Shaping a minibinder against a DUF5063 protein

A phenylalanine on a helix, with a tryptophan one turn away, marks this site on a DUF5063 domain-containing protein from Bacteroidota. Charged side chains border the aromatic pair, and a 79-residue minibinder lies across it. Every structure and outcome here reflects how a computer model sees the interface, and none comes from a laboratory.

Target sequence: MNELIEIIDVICEFGLYEDLTIDNKEETLEQSLVRLYSYTFELHPKSSESDESNYLDFDKNLFPNVVENVSLNLADFGYYHTVLNANEVSQNVENGIGDAVDDLSDIIYDLLEVKWRIEKNSLADGLWYFQFIFQAHTKEHLINLLNYLLFKK

Starting binder: SGYISVQFLVNLFKQFPGGNDKQKKKFAKEFSKLVVKYFDPAEYDELVRELAEAGLGDSFAEMLRKYLTDEEVAAMRSN

This is the structural model for those sequences.
Amino acid sequence: MNELIEIIDVICEFGLYEDLTIDNKEETLEQSLVRLYSYTFELHPKSSESDESNYLDFDKNLFPNVVENVSLNLADFGYYHTVLNANEVSQNVENGIGDAVDDLSDIIYDLLEVKWRIEKNSLADGLWYFQFIFQAHTKEHLINLLNYLLFKK
Amino acid sequence: SGYISVQFLVNLFKQFPGGNDKQKKKFAKEFSKLVVKYFDPAEYDELVRELAEAGLGDSFAEMLRKYLTDEEVAAMRSN
């Protein structure tokens, strides 16, 4: 539990501060993304929820500068080519363009909501949401960003 | 910002039929918010079609009817 929050905090700092002052930013980010993914294999199945009648909704406007801060902290992040429907190998390859700043920003917003739900709603709500959102949205951005980092160097 | 694909939503929805009533209600509320936030409303008809092809059409209709308000259902189609 404390490990998940520590990982979330390290990753989110790239979007919360306009002048993040750590050495080896890309190495730190890559290591934290790998730790985040590894942590998902340690989670237990989602438990039944307590009374949720008083739960609040997350508002991204609490954190309005994430994209800008990511761009400032990782100024050489850019675009990359992707293959659409990569699991269907055919002669009709469809290409797309990914955006590493958007990948990291999307990951950060997902994780900010996880942390916010833990703090404002309950631990159970935050952990349920993490498992839900990671599978639905976060993991693809994480994998694409890791692949980008591999070929960026 | 990134959109979620139809196939990710179909795969995510596979957990709905196996839940108890409380789990289905929570899933329905969060699934509808996810669709509003990240899914292209122009692809809604494809989502419904792909859910039906996966054998999940009746379950999706159950979610819309039993676990979401009319406002939440409308939001999924228009946003």

At the start, binder Leu12 in helix 1 and Phe27, Glu30 and Leu34 in helix 2 surround that phenylalanine, target Phe132. The tryptophan, target Trp128, meets binder Lys26 and Glu30. Each candidate is made from the running best, initially the starting design, and its mutations carry forward only if predicted binding improves.

Q: What do L12K and F27H do together?

A: The candidate is predicted to bind far more weakly. Binder Leu12 and Phe27 both rest on target Phe132, and with lysine and histidine in their places the binder finds no reliable position. Polar groups probably cover this ring poorly, though neither mutation can be blamed alone.

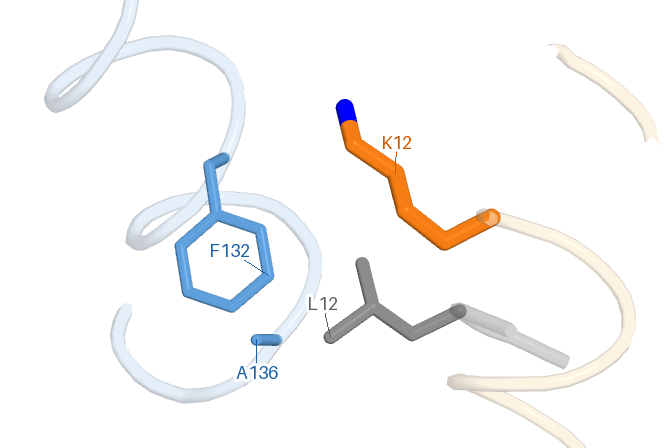
L12K beside target Phe132 and Ala136, with the old side chain gray, the new one orange and target residues blue. Dashes in these pictures mark polar contacts in a single prediction; the text counts only contacts that most of the models share.

Q: How does Y38H fare?

A: Predicted binding is about the same. In binder helix 2, histidine lies against target His137 just as tyrosine does, so either ring seems to serve.

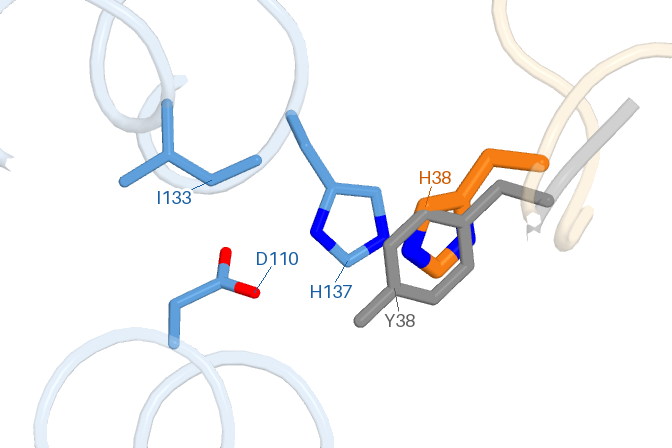
Y38H with target Asp110, Ile133 and His137.

Q: What follows from E30F?

A: This binder is predicted to bind much more weakly. Its original Glu30 forms a salt bridge with target Arg117 while lying against Trp128 and Phe132. Phenylalanine cannot pair with that charge, and the binder docks differently, setting the new ring against target Leu84, Ile143, Leu146, Asn147 and Leu150. The bridge may help fix where helix 2 sits.

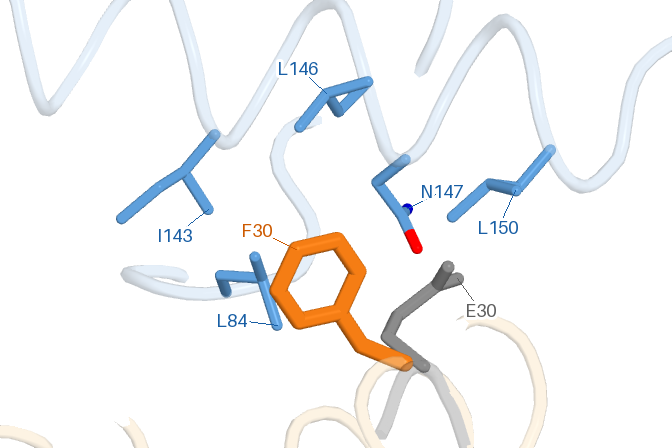
E30F with target Leu84, Ile143, Leu146, Asn147 and Leu150, the old binder overlaid on the new pose.

Q: What about L12A?

A: Predicted binding hardly changes. Alanine keeps the contact with target Ala136 but no longer reaches Phe132, while binder Lys22 gains a hydrogen bond to the backbone of target Ser50. Leucine's full bulk appears dispensable, and the starting design remains the running best.

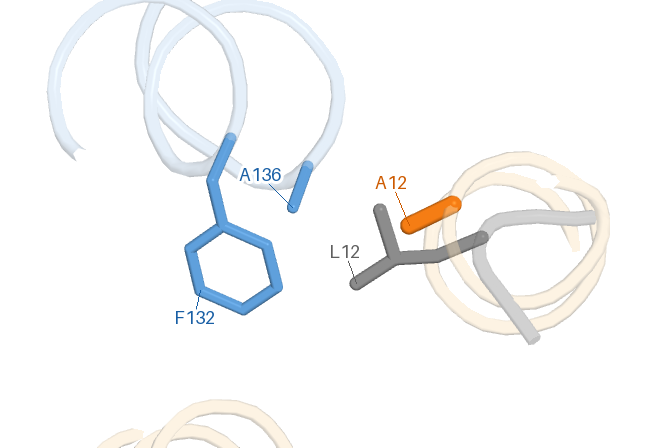
L12A with target Phe132 and Ala136.

Q: What happens with I4Y and Y38H?

A: The pair is predicted to bind far more weakly. Binder Ile4, in the opening loop, originally nestles against target Ala136 and His137. Now the binder shifts, neither mutated residue holds a lasting contact, and binder Phe8 leaves target Glu140. Since Y38H alone is neutral, the bulky tyrosine at position 4 is the likelier cause.

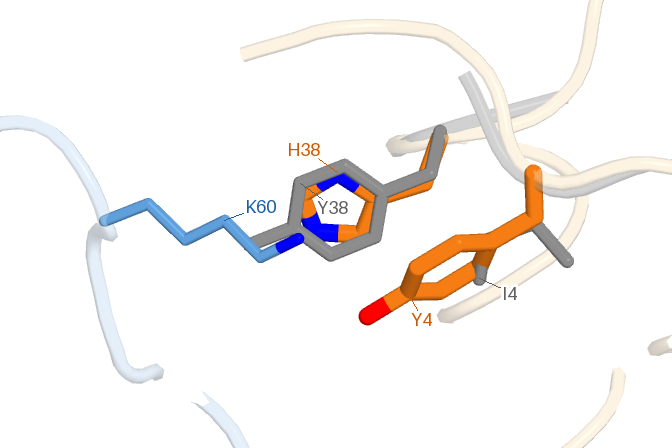
I4Y and Y38H with target Lys60, the old binder overlaid on the new pose.

Q: How do G2R and L34Q fare?

A: The candidate is predicted to bind more weakly. The backbone hydrogen bond from binder Gly2 to target Asp106 disappears, and arginine only grazes the surface. Binder Gln34 reaches target Phe132 and Ile133, but brings a polar amide to two hydrophobic residues. Either change could be responsible.

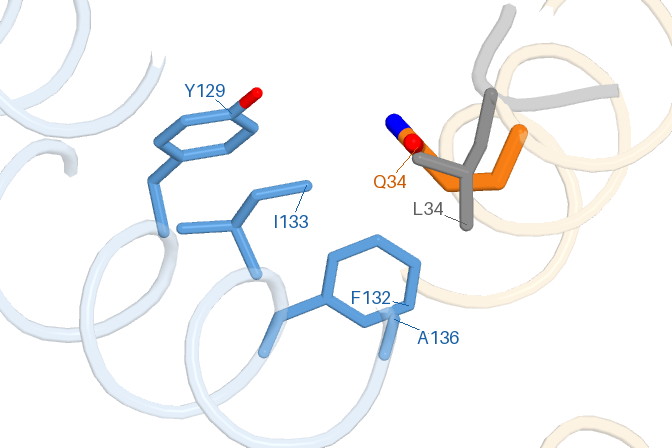
L34Q with target Tyr129, Phe132, Ile133 and Ala136.

Q: What does E30M do?

A: With methionine, the binder is predicted to bind far more weakly, and its placement becomes uncertain. Methionine could in principle lie against the target's aromatic pair, but it offers target Arg117 no negative charge. As with E30F, the missing salt bridge is a plausible reason.

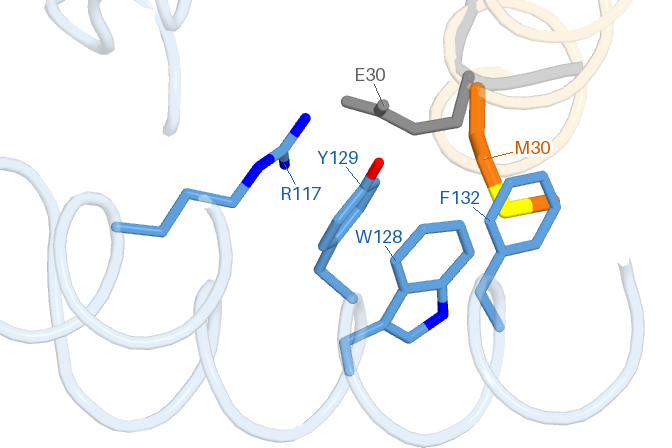
E30M overlaid on the earlier pose, with target Arg117, Trp128, Tyr129 and Phe132.

Q: And Q15E?

A: Predicted binding stays level. Binder Gln15 in helix 1 has no lasting partner, whereas glutamate hydrogen-bonds to target Gln135 and makes a backbone hydrogen bond with Lys46. The added contacts bring no evident benefit, so the mutation is dropped.

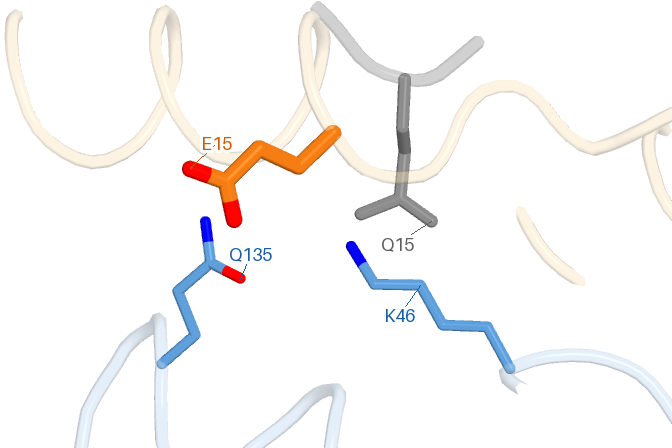
Q15E with target Lys46 and Gln135.

Q: What comes of K22A?

A: There is little change in predicted binding. Binder Lys22 in helix 2 only brushes target Ser50, so alanine probably has little to lose by letting go.

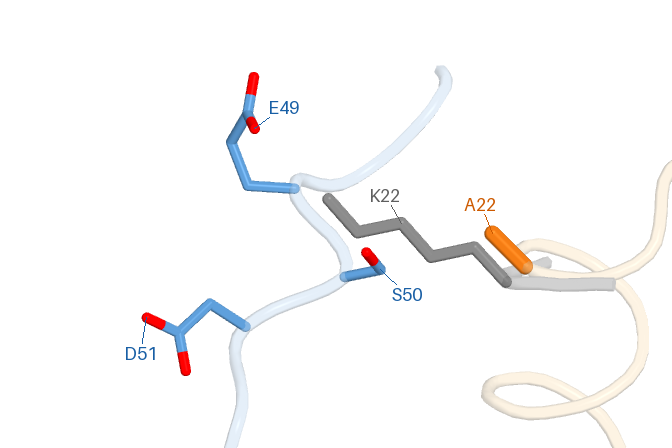
K22A with target Glu49, Ser50 and Asp51.

Q: What about F31L with L34I?

A: This candidate is predicted to bind far more weakly. Binder Leu31 meets target Phe132 more fully than Phe31 does, and binder Ile34 keeps that ring while adding target Ile133. The contacts do not explain the loss. Altered side-chain shapes might disturb how helix 2 fits within the binder.

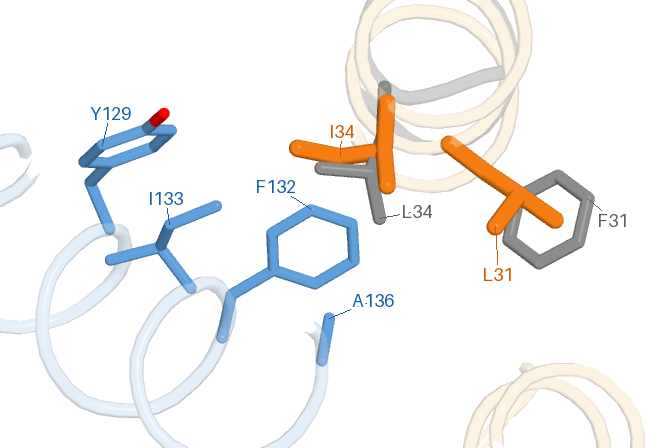
L34I and F31L with target Tyr129, Phe132, Ile133 and Ala136.

Q: What about K26M with L34I?

A: The resulting binder is predicted to bind much more weakly. Binder Lys26 lays its carbon chain on target Trp128 and pairs its charge with Glu52 and Asp125. Methionine keeps only the tryptophan contact. The lost bridges probably matter, but binder Ile34, still on target Phe132, also appears in the previous candidate and may share the blame.

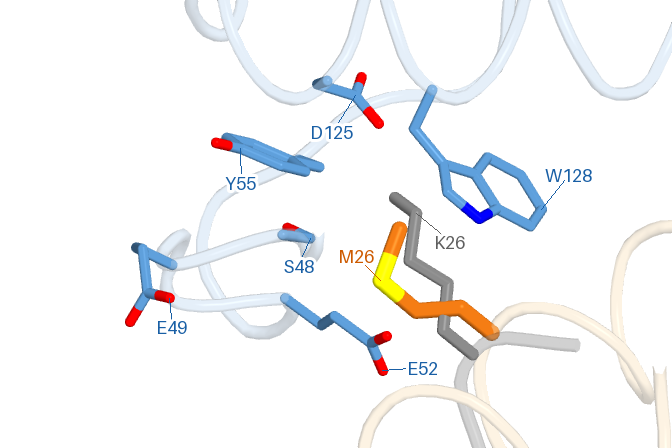
K26M with target Glu52, Asp125, Trp128 and nearby residues.

Q: How do K22I and Y38N fare?

A: Predicted binding is essentially unchanged. Binder Ile22 skims the target from Ser48 to Ser50, and binder Asn38 gives up the contact with target His137. A ring at position 38 therefore seems optional.

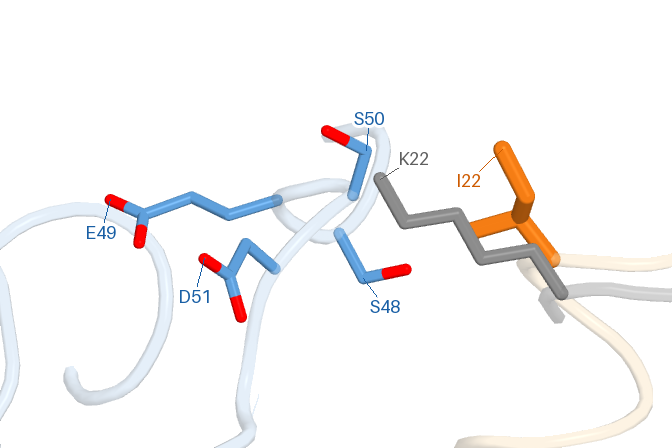
K22I with target Ser48, Glu49, Ser50 and Asp51.

Q: What does K33A do?

A: It yields a binder predicted to bind more weakly. Binder Lys33 in helix 2 forms a salt bridge with target Asp57 while sitting near the positive target Arg117. Alanine removes both interactions, suggesting that the attraction outweighs the repulsion.

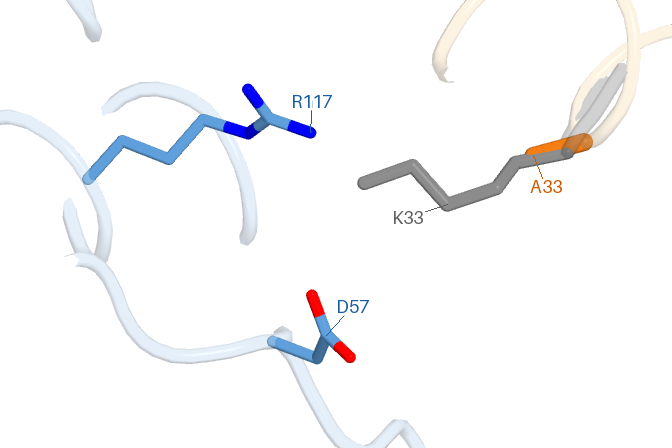
K33A with target Asp57 and Arg117.

Q: What happens with F27Y?

A: The tyrosine version is predicted to bind more weakly. Both rings rest on target Phe132, so the contacts give no clear reason. The added hydroxyl may be costly to bury in this hydrophobic patch.

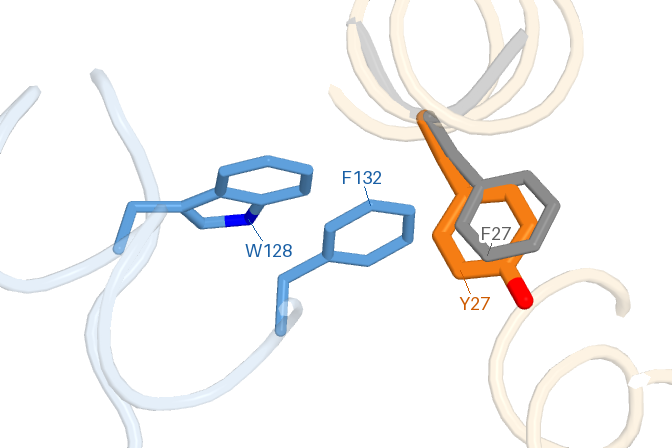
F27Y with target Trp128 and Phe132.

Q: What do K26H and E30K do together?

A: The candidate is predicted to bind far more weakly, with no dependable docking position. Histidine is mostly uncharged and would poorly replace the bridges to target Glu52 and Asp125, while binder Lys30 would face a like charge in target Arg117. Their effects cannot be separated.

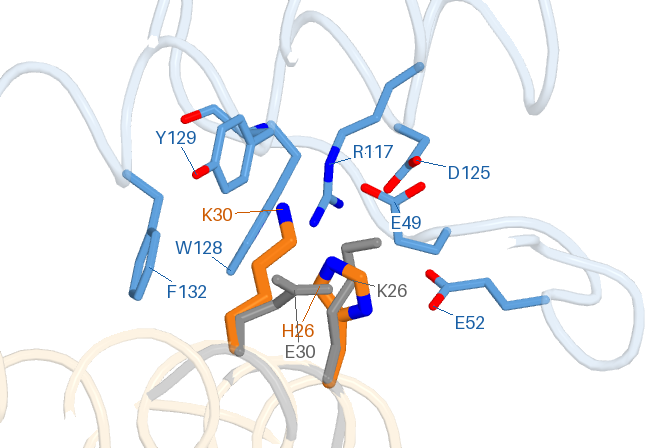
K26H and E30K overlaid on the earlier pose, with target residues including Glu52, Arg117, Asp125 and Trp128.

Q: What comes of K26Q and R49Q?

A: Together they give a binder predicted to bind far more weakly. Binder Gln26 stays on target Trp128 and hydrogen-bonds to Ser48, but the salt bridges are gone. Binder position 49, in helix 3, has no lasting target contact either way, so the lost charge at 26 is the likelier cause.

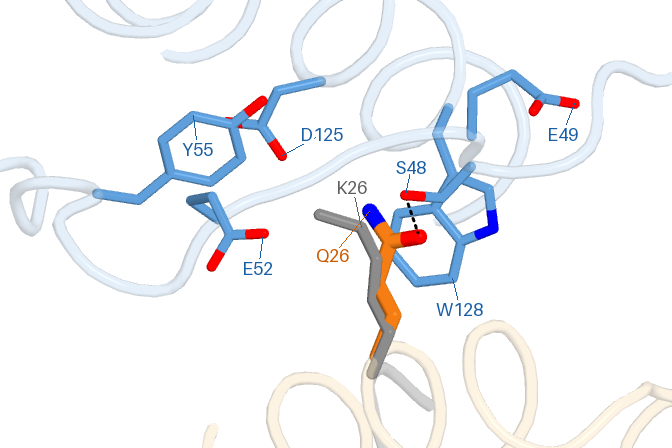
K26Q with target Ser48, Glu52, Asp125, Trp128 and nearby residues.

Q: How do F8N and K22L fare?

A: This candidate is predicted to bind more tightly and becomes the running best. In helix 1, binder Phe8 presses a nonpolar ring against target Glu140, whereas asparagine gives that carboxylate a hydrogen bond. Binder Ser1 and Gln23 also gain hydrogen bonds, to target His141 and Ser47 respectively. Binder Leu22 holds no lasting contact, so F8N seems the likelier contributor, though it is not tested alone.

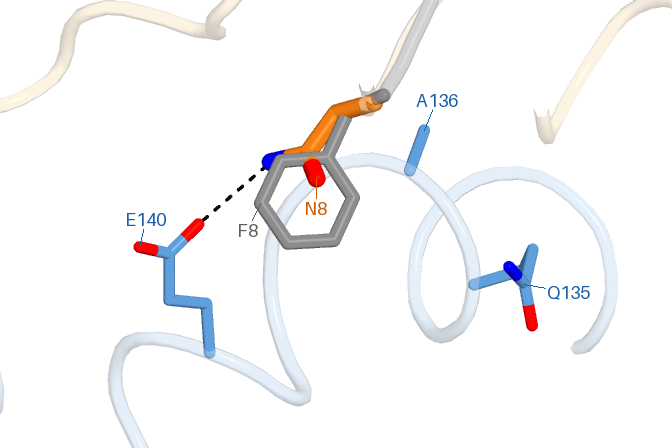
F8N with target Gln135, Ala136 and Glu140.

Q: What follows from F27Q?

A: Against the new running best, it is predicted to bind more weakly. Binder Phe27 now spans target Trp128 and Phe132, and glutamine keeps only Trp128. Taken with F27Y, this suggests that the patch prefers a wholly nonpolar ring, and phenylalanine stays.

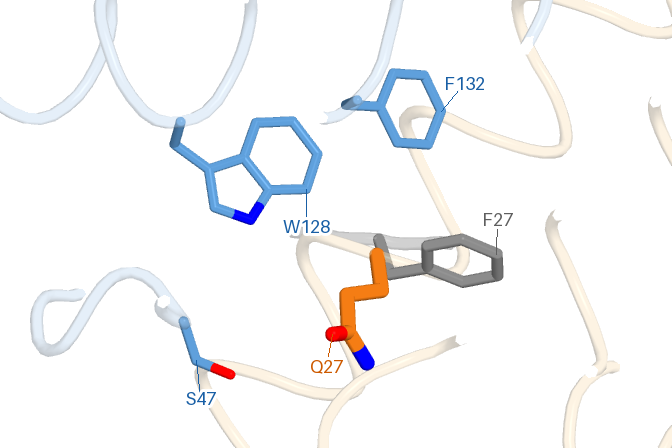
F27Q with target Ser47, Trp128 and Phe132.

Q: What does S5R do?

A: The binder is predicted to bind more tightly, and the mutation joins the running best. Binder Ser5 in the opening loop has no stable partner. Arginine reaches along target Leu84, hydrogen-bonds to its backbone and forms a salt bridge with target Glu140. Binder Gly2, Asn8 and Asn11 gain hydrogen bonds too, while Leu12 and Phe16 lose some packing. Arginine's length and charge probably suit this acidic edge.

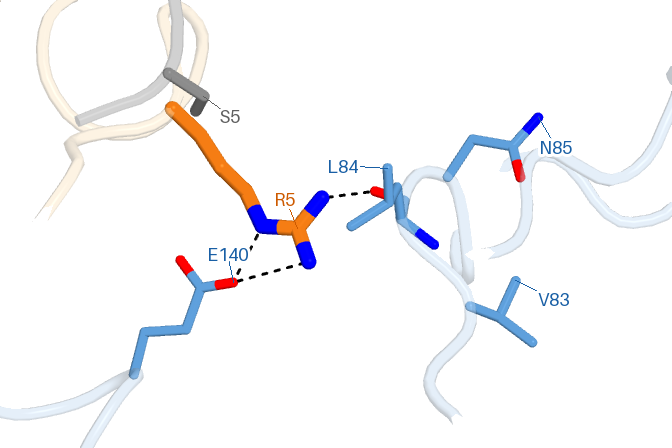
S5R with target Val83, Leu84, Asn85 and Glu140.

The best design overall carries F8N, K22L and S5R. It is predicted to bind far more tightly than the start, with a confidently modelled interface.

Final binder: SGYIRVQNLVNLFKQFPGGNDLQKKKFAKEFSKLVVKYFDPAEYDELVRELAEAGLGDSFAEMLRKYLTDEEVAAMRSN

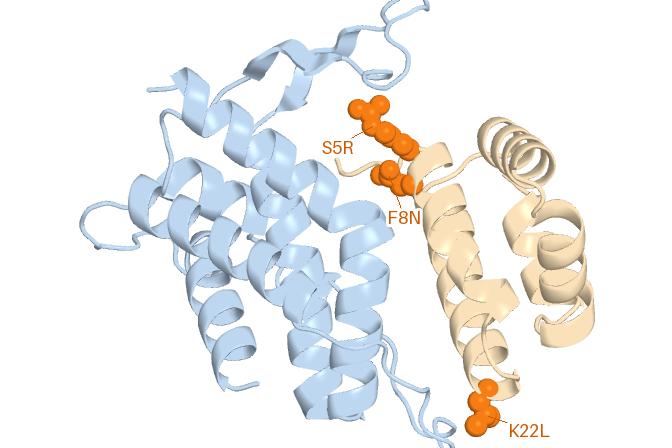
The final complex, with the target pale blue, the binder pale orange and the side chains changed by S5R, F8N and K22L as orange spheres.

The predictions favor a binder that covers target Phe132 and Trp128 with nonpolar side chains, notably Phe27 and Leu34, and matches the surrounding charges. That means Lys26 for target Glu52 and Asp125, Glu30 for target Arg117, and Lys33 for target Asp57. Around target Glu140 they favor a long positive side chain at binder position 5 and probably a hydrogen-bond donor at 8. Binder positions 15, 22 and 38 tolerate change, and 12 accepts alanine.

They disfavor removing the binder's charges at 26, 30 or 33 and adding polarity at 27. On the less certain evidence of paired mutations, which includes everything seen at 26, they also favor keeping binder Gly2, Ile4, Phe31 and Leu34 as they are and leaving position 12 uncharged.